Interviewer: A glutamate sits beside an oppositely charged lysine in a loop of our target, the sulfur oxidation protein SoxY from Methylocystaceae. The binder facing it is a nanobody, numbered sequentially rather than by an antibody scheme.

The target sequence is: MTAVSRRSALGIGAGALALVTVKPAAAQFVRKDGAATLEAIRAFTGGKEAAPGKIVMDIPPLVENGNSAPLKLDVPGLGDGVFVRRIGVFNEKNPLPETVTLHLGPRTAPRVQTRIRLADSQTITAIAELSDGTFHSATADVIVTLAACVEG

The starting nanobody is: QVQLQESGGGLVQPGGSLRLSCAASGRIFSKYNMGWFRQAPGKGREFVASIRVRLDRTDYTDSVKGRFTISRDNAKNTMYLQMNNLKPEDTATYYCARAKQDGVSFYAGSYDHWGQGTQVTVSS

Here is the predicted structure of the unmutated complex.
């Protein structure tokens, strides 16, 4: 039997208990730190950095209703023989760090229009994997006001 | 041209505290996201903490949460890293850095200006 160290047991218990004991409504869906986001991005890129550029993300800098924020993505101007393989969109505050993951092929236009949920004001990160094995990123800071959704 | 200069490093016992400062030429702390990175011998630069201007937010790598606090004083054009309850694994050269406009805050490649670094040694 492998003895779990006190640090491992306390870390696991404390983290899980803290998330469970927060009020179930809105606070349950708002993450307090970026560790899961960092890990999701690292998993998506296989540990490679994603250079800024090539991918363009359009999201309003101020969103009144975080339940439905418009998001547009584009990867314009790729050279011959280079296409977008995947696009990942990552958030910091929603319950799960992966907002959208898209798989594209050489014949798929790299343009996306959708709507996403934002649990709180946060930075949104979009990362494109190109067919040449490189990764490229864009970020946007979005301020969210949620008062209208909870009129009591 | 922006110049960044760290200070406040030194030798400290485990459990001790240090405050690092990053002084800048020019008005950068009110306009740019900033970060602290560290590099132990034989390792790459590791993200420690960042402060985002527009969101007025701070972020920390997991191993320093609850122990380190990043802050800034725009009037003094200085950024700080308060380091409490220091551990031997915190031993490294610490760098402050200014972000490019559209970079992921925990990638070193997202930063285009770097200080010279200040050594922090936590000895048992």
């Amino acid at each position: 039997m492998t003895a779990v160290s006190r640090r491992s047991a306390l870390g696991i218990g404390a983290g899980a208990l803290a998330l469970v004991t927060v009020k179930p409504a809105a606070a349950q869906f708002v993450r307090k730190d970026g560790a899961a986001t960092l890990e999701a991005i690292r998993a998506f890129t296989g540990g490679k950095e994603a250079a800024p550029g090539k991918i363009v993300m359009d999201i309003p800098p101020l969103v009144e209703n975080g339940n439905s924020a418009p998001l547009k993505l584009d990867v314009p101007g790729l050279g011959d023989g280079v296409f977008v393989r995947r696009i990942g969109v990552f958030n910091e505050k929603n319950p799960l760090p992966e907002t959208v993951t898209l798989h594209l092929g050489p014949r798929t236009a790299p343009r996306v229009q959708t709507r996403i949920r934002l649990a709180d004001s946060q930075t949104i990160t979009a990362i494109a994997e190109l067919s040449d094995g490189t990764f490229h990123s864009a970020t946007a800071d979005v301020i969210v006001t949620l008062a209208a959704c909870v009129e009591g | 041209q922006v110049q960044l200069q760290e200070s406040g490093g030194g030798l400290v016992q485990p459990g001790g505290s240090l405050r690092l400062s990053c002084a800048a030429s020019g008005r950068i702390f009110s306009k740019y996201n900033m970060g602290w990175f560290r590099q132990a011998p034989g390792k790459g630069r590791e993200f420690v903490a960042s402060i985002r201007v527009r969101l007025d937010r701070t972020d920390y790598t997991d191993s320093v949460k609850g122990r380190f606090t990043i802050s800034r004083d725009n009037a003094k054009n200085t950024m700080y890293l308060q380091m409490n309850n220091l551990k031997p694994e915190d031993t490294a050269t610490y760098y402050c850095a200014r972000a490019k406009q559209d970079g992921v805050s925990f990638y070193a490649g997202s930063y285009d200006h770097w200080g010279q670094g200040t050594q922090v040694t936590v000895s048992s």

How do they meet?

Designer: All structures here come from a model, and the effects on binding are predicted from them, not measured. In the binder's CDR2, Arg52 forms a salt bridge with that glutamate, Glu92, while Arg54 and Leu55 rest against target Asp141. In CDR3, Phe106 meets the target's helical Leu38 and Ile41, and Tyr107 lies against its Glu49 and Ala50.

Interviewer: The first trial is S105K, at a CDR3 serine with no lasting target contact. What happens?

Designer: The modelled interface improves, and S105K enters the working design. The lysine forms a salt bridge with target Glu92, so its length and positive charge probably explain the gain.

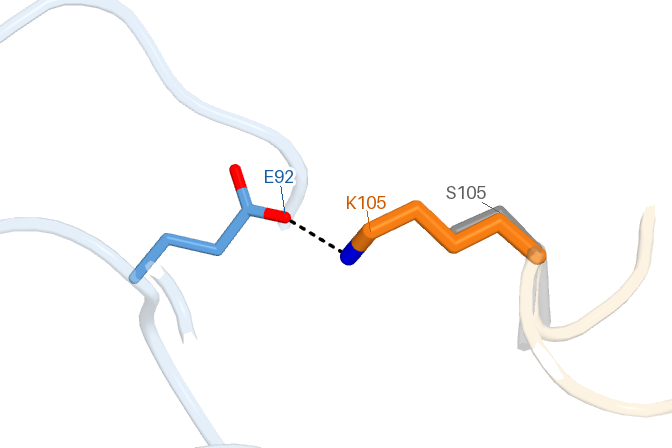
S105K is shown near target Glu92, with the old side chain gray, the new one orange and the target residue blue. The close-ups each come from a single predicted structure, whose polar contacts are dashed; the discussion ignores those that don't recur across predictions.

Interviewer: And S110N, at another CDR3 serine without a steady partner?

Designer: The prediction is essentially unchanged, so serine stays. Asparagine reaches target Pro52, but a polar amide against that ring apparently adds little.

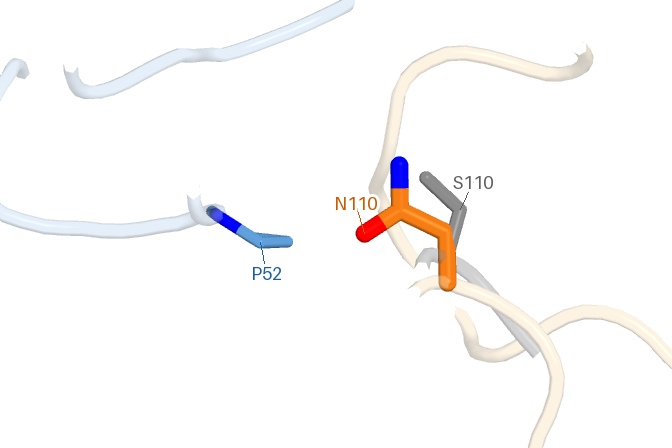
S110N is shown with target Pro52.

Interviewer: Binder Val104 grazes the target's strand residues Thr125, Ser137 and Thr139. What does V104L do?

Designer: It is computed to be strongly unfavorable, and valine is kept. No reliable pose emerges, so contacts cannot explain the loss. Leucine branches farther from the backbone than valine, and that shape may suit this spot poorly.

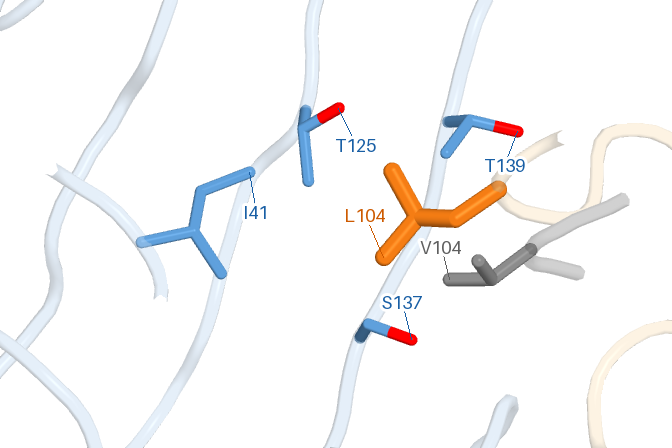
V104L is shown with target Ile41, Thr125, Ser137 and Thr139.

Interviewer: What do the old residues touch in L55N/R57N/D102V/G103H, and how does it fare?

Designer: Binder Leu55 lies against target Ser121, Gln122, Thr123 and Asp141. Binder Arg57 pairs with target Asp120 and hydrogen-bonds to the Ser121 backbone, close to the like charge of Lys93. In CDR3, Asp102 brushes target Pro52, Ala138 and Thr139, and the Gly103 backbone bonds to that threonine.

The computed result is about level, and the working design stands. The nanobody takes a different pose: its Asn55 grazes target Asp141, its Asn57 hydrogen-bonds to that aspartate, its Val102 meets target Ile41, and its His103 skims target Leu38 and Glu92. New contacts may offset those lost.

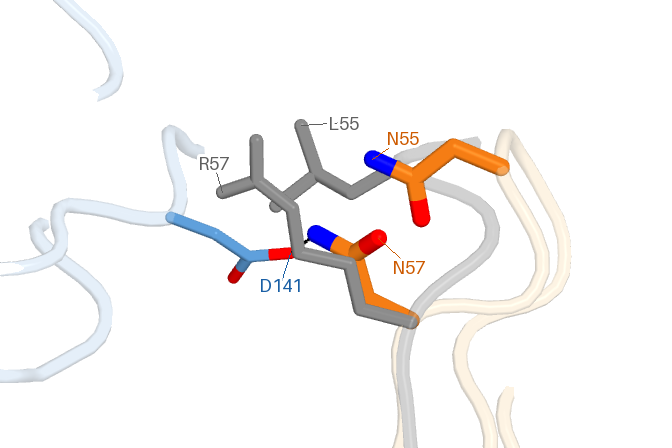
L55N/R57N is shown near target Asp141, with the old binder laid onto the new pose.

Interviewer: How about R54I/V104Y/A108P/S110D?

Designer: In the working design, Arg54 hydrogen-bonds to the backbones of target Pro61 and Asp141 and leans on the proline. Binder Val104 grazes the strands, Ala108 brushes target Glu49, and binder Ser110 has no regular partner. The modelled interface deteriorates sharply, and the set is dropped. With no dependable pose, the blame cannot be divided among the replacements.

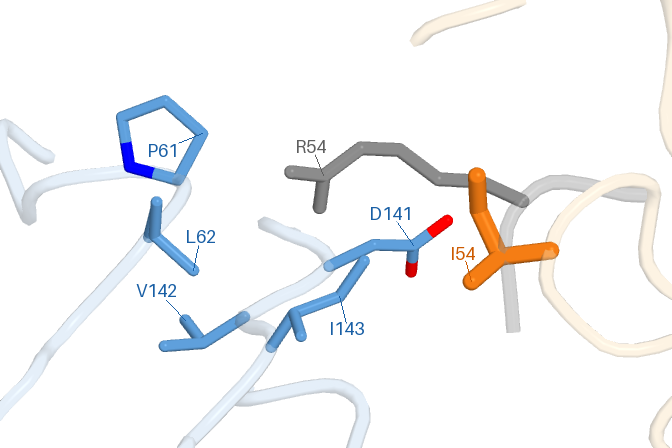
R54I is laid onto the earlier pose, near target Pro61, Asp141 and Ile143.

Interviewer: D102G removes the binder aspartate that lightly touches target Pro52, Ala138 and Thr139. What follows?

Designer: This is computed to be strongly favorable and joins the working design. The Gly102 backbone hydrogen-bonds to target Ser137, and binder Lys100 settles against target Pro52, although binder Gly103 loses its bond to target Thr139. Glycine's flexibility may let the loop lie better along the strand, and it may help to shed a charge that had no salt bridge to the target.

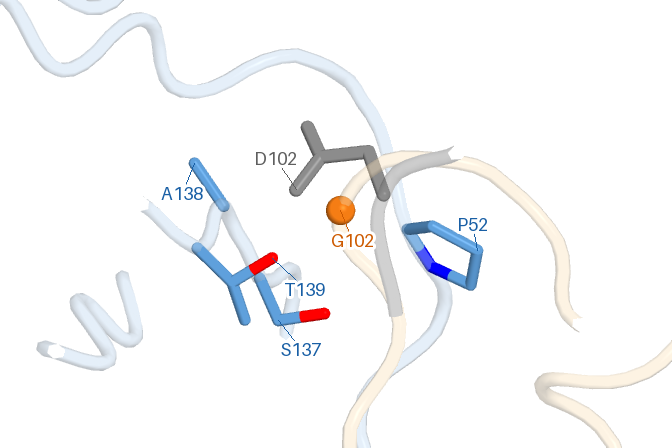
D102G is shown with target Pro52, Ser137, Ala138 and Thr139.

Interviewer: Next door, binder Gln101 only skims target Pro52. Does Q101E matter?

Designer: It is computed to be neutral and is not adopted here. Glutamate skims the same proline, and binder Phe106 picks up target Ile41. The position seems too peripheral for its charge to count.

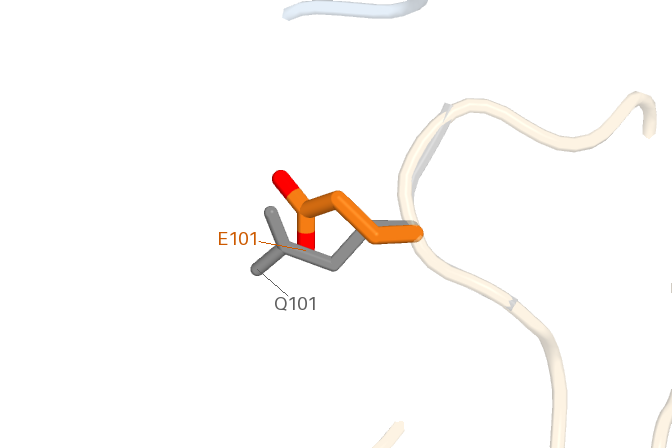
Q101E is shown with no target residue close enough to draw.

Interviewer: What about R52H/K100Y/G103N/F106L?

Designer: Binder Arg52 pairs with target Glu92 and hydrogen-bonds to Thr123. In CDR3, Lys100 rests on target Pro52, Gly103 grazes the target's Pro52, Ser137 and Thr139, and Phe106 meets its Leu38. Together the replacements are computed to be highly unfavorable, and none is kept. The binder has no convincing placement, perhaps because both loops are disturbed at once.

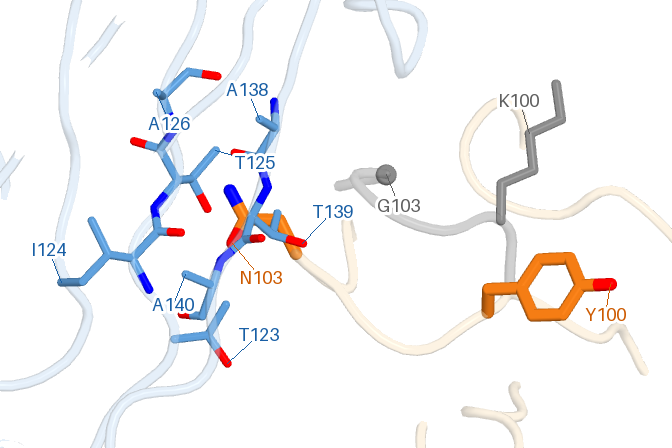
G103N/K100Y is laid onto the earlier pose, near target Thr125, Ala138 and Thr139.

Interviewer: And G103R alone, at that glycine lying lightly against the target?

Designer: The modelled interface deteriorates severely, so glycine remains. There is no trustworthy pose to inspect, but a large side chain probably lacks room against the strand. That would fit the asparagine trial, and histidine is tolerated here only alongside other replacements in a different pose.

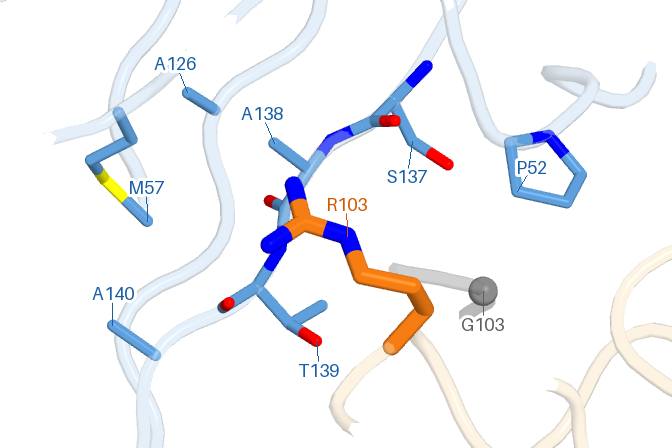
G103R is laid onto the earlier pose, near target Pro52, Ser137, Ala138 and Thr139.

Interviewer: Binder Arg54 now rests against target Asp141. What does R54I do by itself?

Designer: It is computed to be very unfavorable and is discarded. Isoleucine contacts target Asp141 and Ile143, but its neighbors shift. Binder Arg52 trades target Glu92 for Asp141, and binder Leu55 leaves target Gln122 and Thr123 for Ile143. A short, branched, uncharged side chain may seat CDR2 poorly beside the aspartate.

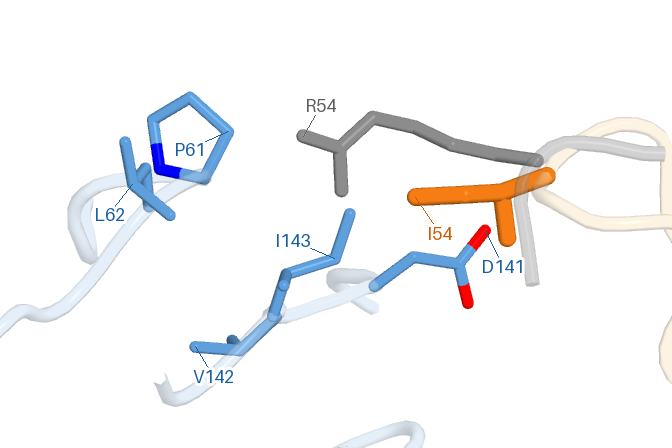
R54I is shown with target Pro61, Leu62, Asp141, Val142 and Ile143.

Interviewer: K100R changes the binder lysine lying on target Pro52. What is the result?

Designer: The modelled interface holds steady, and lysine stays. Arginine lies on the same ring, suggesting that either long side chain can supply the contact.

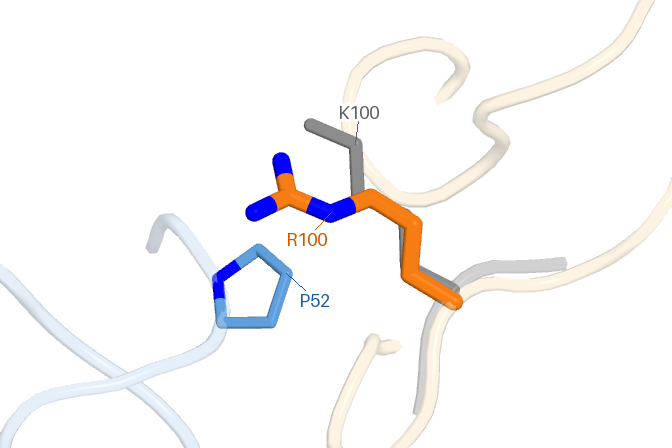
K100R is shown with target Pro52.

Interviewer: How does R54K/L55Y/Q101M/A108K turn out?

Designer: Binder Arg54 and Leu55 share target Asp141, with the leucine also covering Gln122 and Thr123. Binder Gln101 and Ala108 just reach target Pro52 and Glu49, respectively. The modelled interface deteriorates greatly, leaving the working design as it is. The bulky tyrosine might crowd the strands, but no clear pose supports that guess.

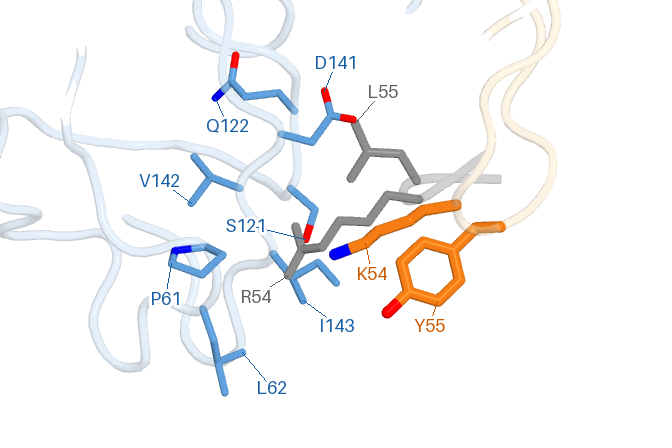
L55Y/R54K is laid onto the earlier pose, near target Pro61, Gln122, Asp141 and Ile143.

Interviewer: Binder Val104 is in faint contact with target Thr125 and Ser137. What about V104I?

Designer: The computed effect is negligible, so it is not taken up here. Isoleucine sits more fully against target Thr125, Ile127 and Ser137. Like valine, it branches at the beta carbon, which may explain why it is tolerated when leucine and the tyrosine-containing set are not.

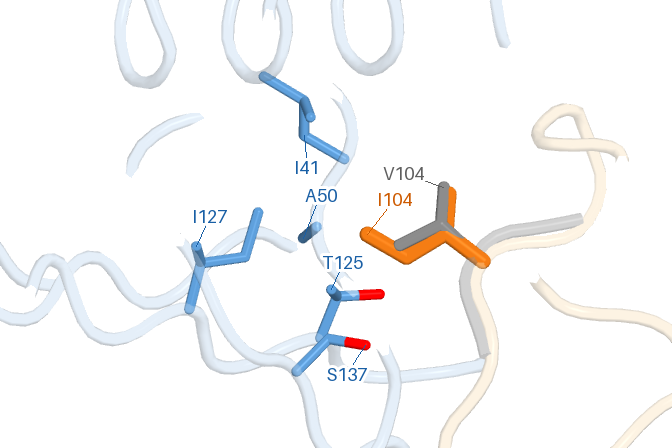
V104I is shown with target Thr125, Ile127 and Ser137.

Interviewer: And the combination A99L/Q101E/V104I/G109S?

Designer: Binder Ala99 has no stable target contact, Gln101 and Val104 make the light touches already described, and the Gly109 backbone hydrogen-bonds to target Glu49. The modelled interface improves, and all four enter the working design.

Binder Leu99 still has no partner, and Glu101 still skims target Pro52. Binder Ile104 fits against target Thr125, Ile127 and Ser137, and binder Ser109 hydrogen-bonds to target Glu49. Elsewhere, binder Arg52 moves its salt bridge from target Glu92 to Asp141 and presses against Thr123, while binder Tyr107 loses target Ala50. Since Q101E and V104I are neutral alone, the gain may come from the other replacements or from the combination.

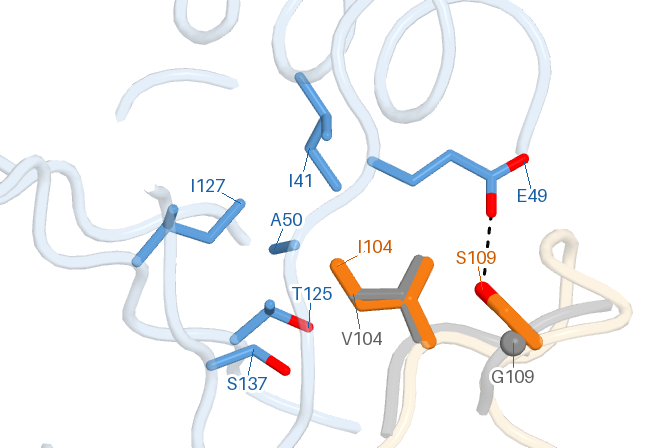
V104I/G109S is shown with target Glu49, Thr125, Ile127 and Ser137.

Interviewer: What happens with R52N/K100A/G102P/Y107S?

Designer: Binder Arg52 holds target Thr123 and Asp141, while binder Lys100, Gly102 and Tyr107 meet target Pro52, Ser137 and Glu49, respectively. The set is computed to be strongly unfavorable and is left out.

Binder Asn52 and Ser107 hydrogen-bond to target Asp141 and Glu49, respectively. The new alanine has no steady contact, and the proline rests on target Thr139 without the bond to Ser137. Among other shifts, binder Arg57 pairs with target Glu92, binder Leu55 loses target Thr123, and binder Asp62 nears the like charge of target Asp33. Lost packing and a stiffer loop could both contribute.

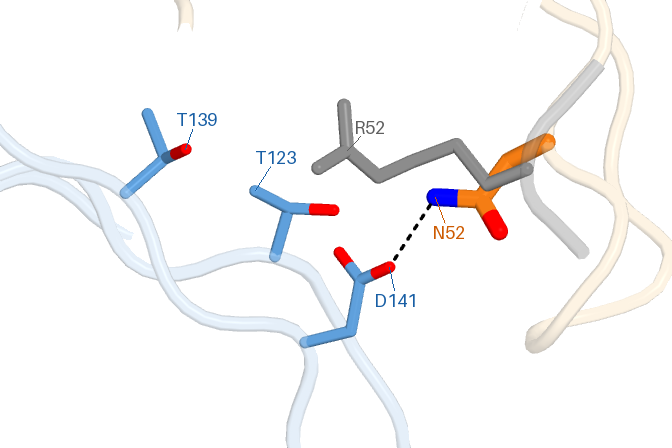
R52N is shown with target Thr123, Thr139 and Asp141.

Interviewer: Binder Arg54 now bonds to the backbone of target Pro61 and lies against that proline and Ile143. What does R54K do?

Designer: The modelled interface is much the same, and arginine is retained. Lysine bonds to the backbone of target Asp141 and contacts both it and Ile143, while binder Lys65 gains a salt bridge with target Asp33. Set beside isoleucine's result, this suggests a preference for a long, positive hydrogen-bond donor.

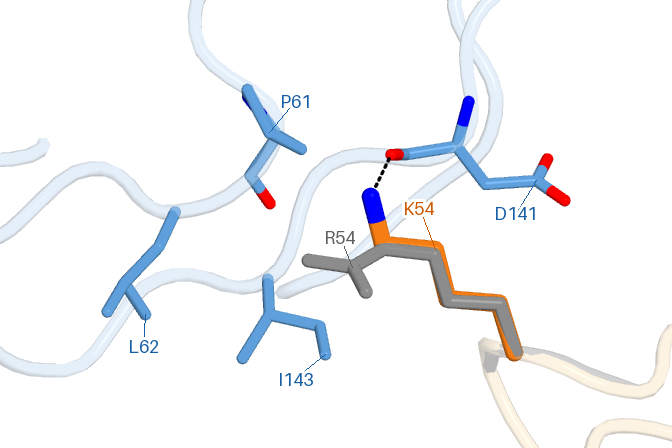
R54K is shown with target Pro61, Leu62, Asp141 and Ile143.

Interviewer: Which design is best overall?

Designer: The one carrying A99L/Q101E/D102G/V104I/S105K/G109S. It is computed to be far more favorable than the start, with a confidently predicted interface.

Its sequence is: QVQLQESGGGLVQPGGSLRLSCAASGRIFSKYNMGWFRQAPGKGREFVASIRVRLDRTDYTDSVKGRFTISRDNAKNTMYLQMNNLKPEDTATYYCARLKEGGIKFYASSYDHWGQGTQVTVSS

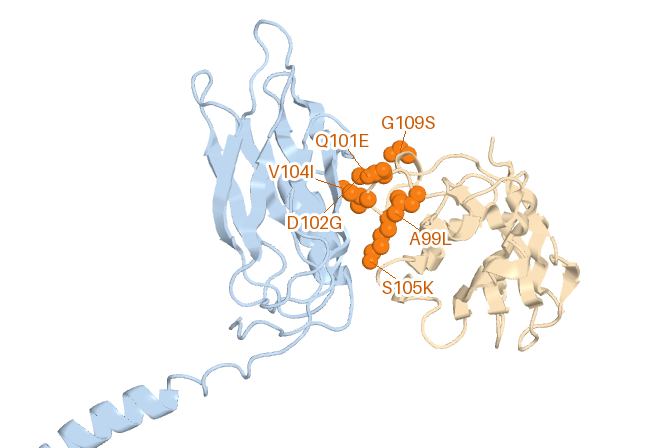
The final complex is shown with the target pale blue, the binder pale orange and the side chains that differ from the start as orange spheres.

Interviewer: So what does this target want from a binder?

Designer: In CDR2, the predictions favor Arg52 reaching target Thr123 and Asp141, arginine or lysine at 54, and Leu55 against the target's strands, although binder positions 52 and 55 are never changed alone. In CDR3, they favor glycines at 102 and 103, valine or isoleucine at 104, and a lysine at 105 for target Glu92. Around these, a long side chain at binder position 100 covers target Pro52, binder Phe106 meets target Leu38, and binder Tyr107 and Ser109 engage target Glu49.

They disfavor isoleucine at binder position 54, arginine at 103 and leucine at 104. Along these strands, a close backbone approach and the right side-chain shape appear to matter more than added bulk.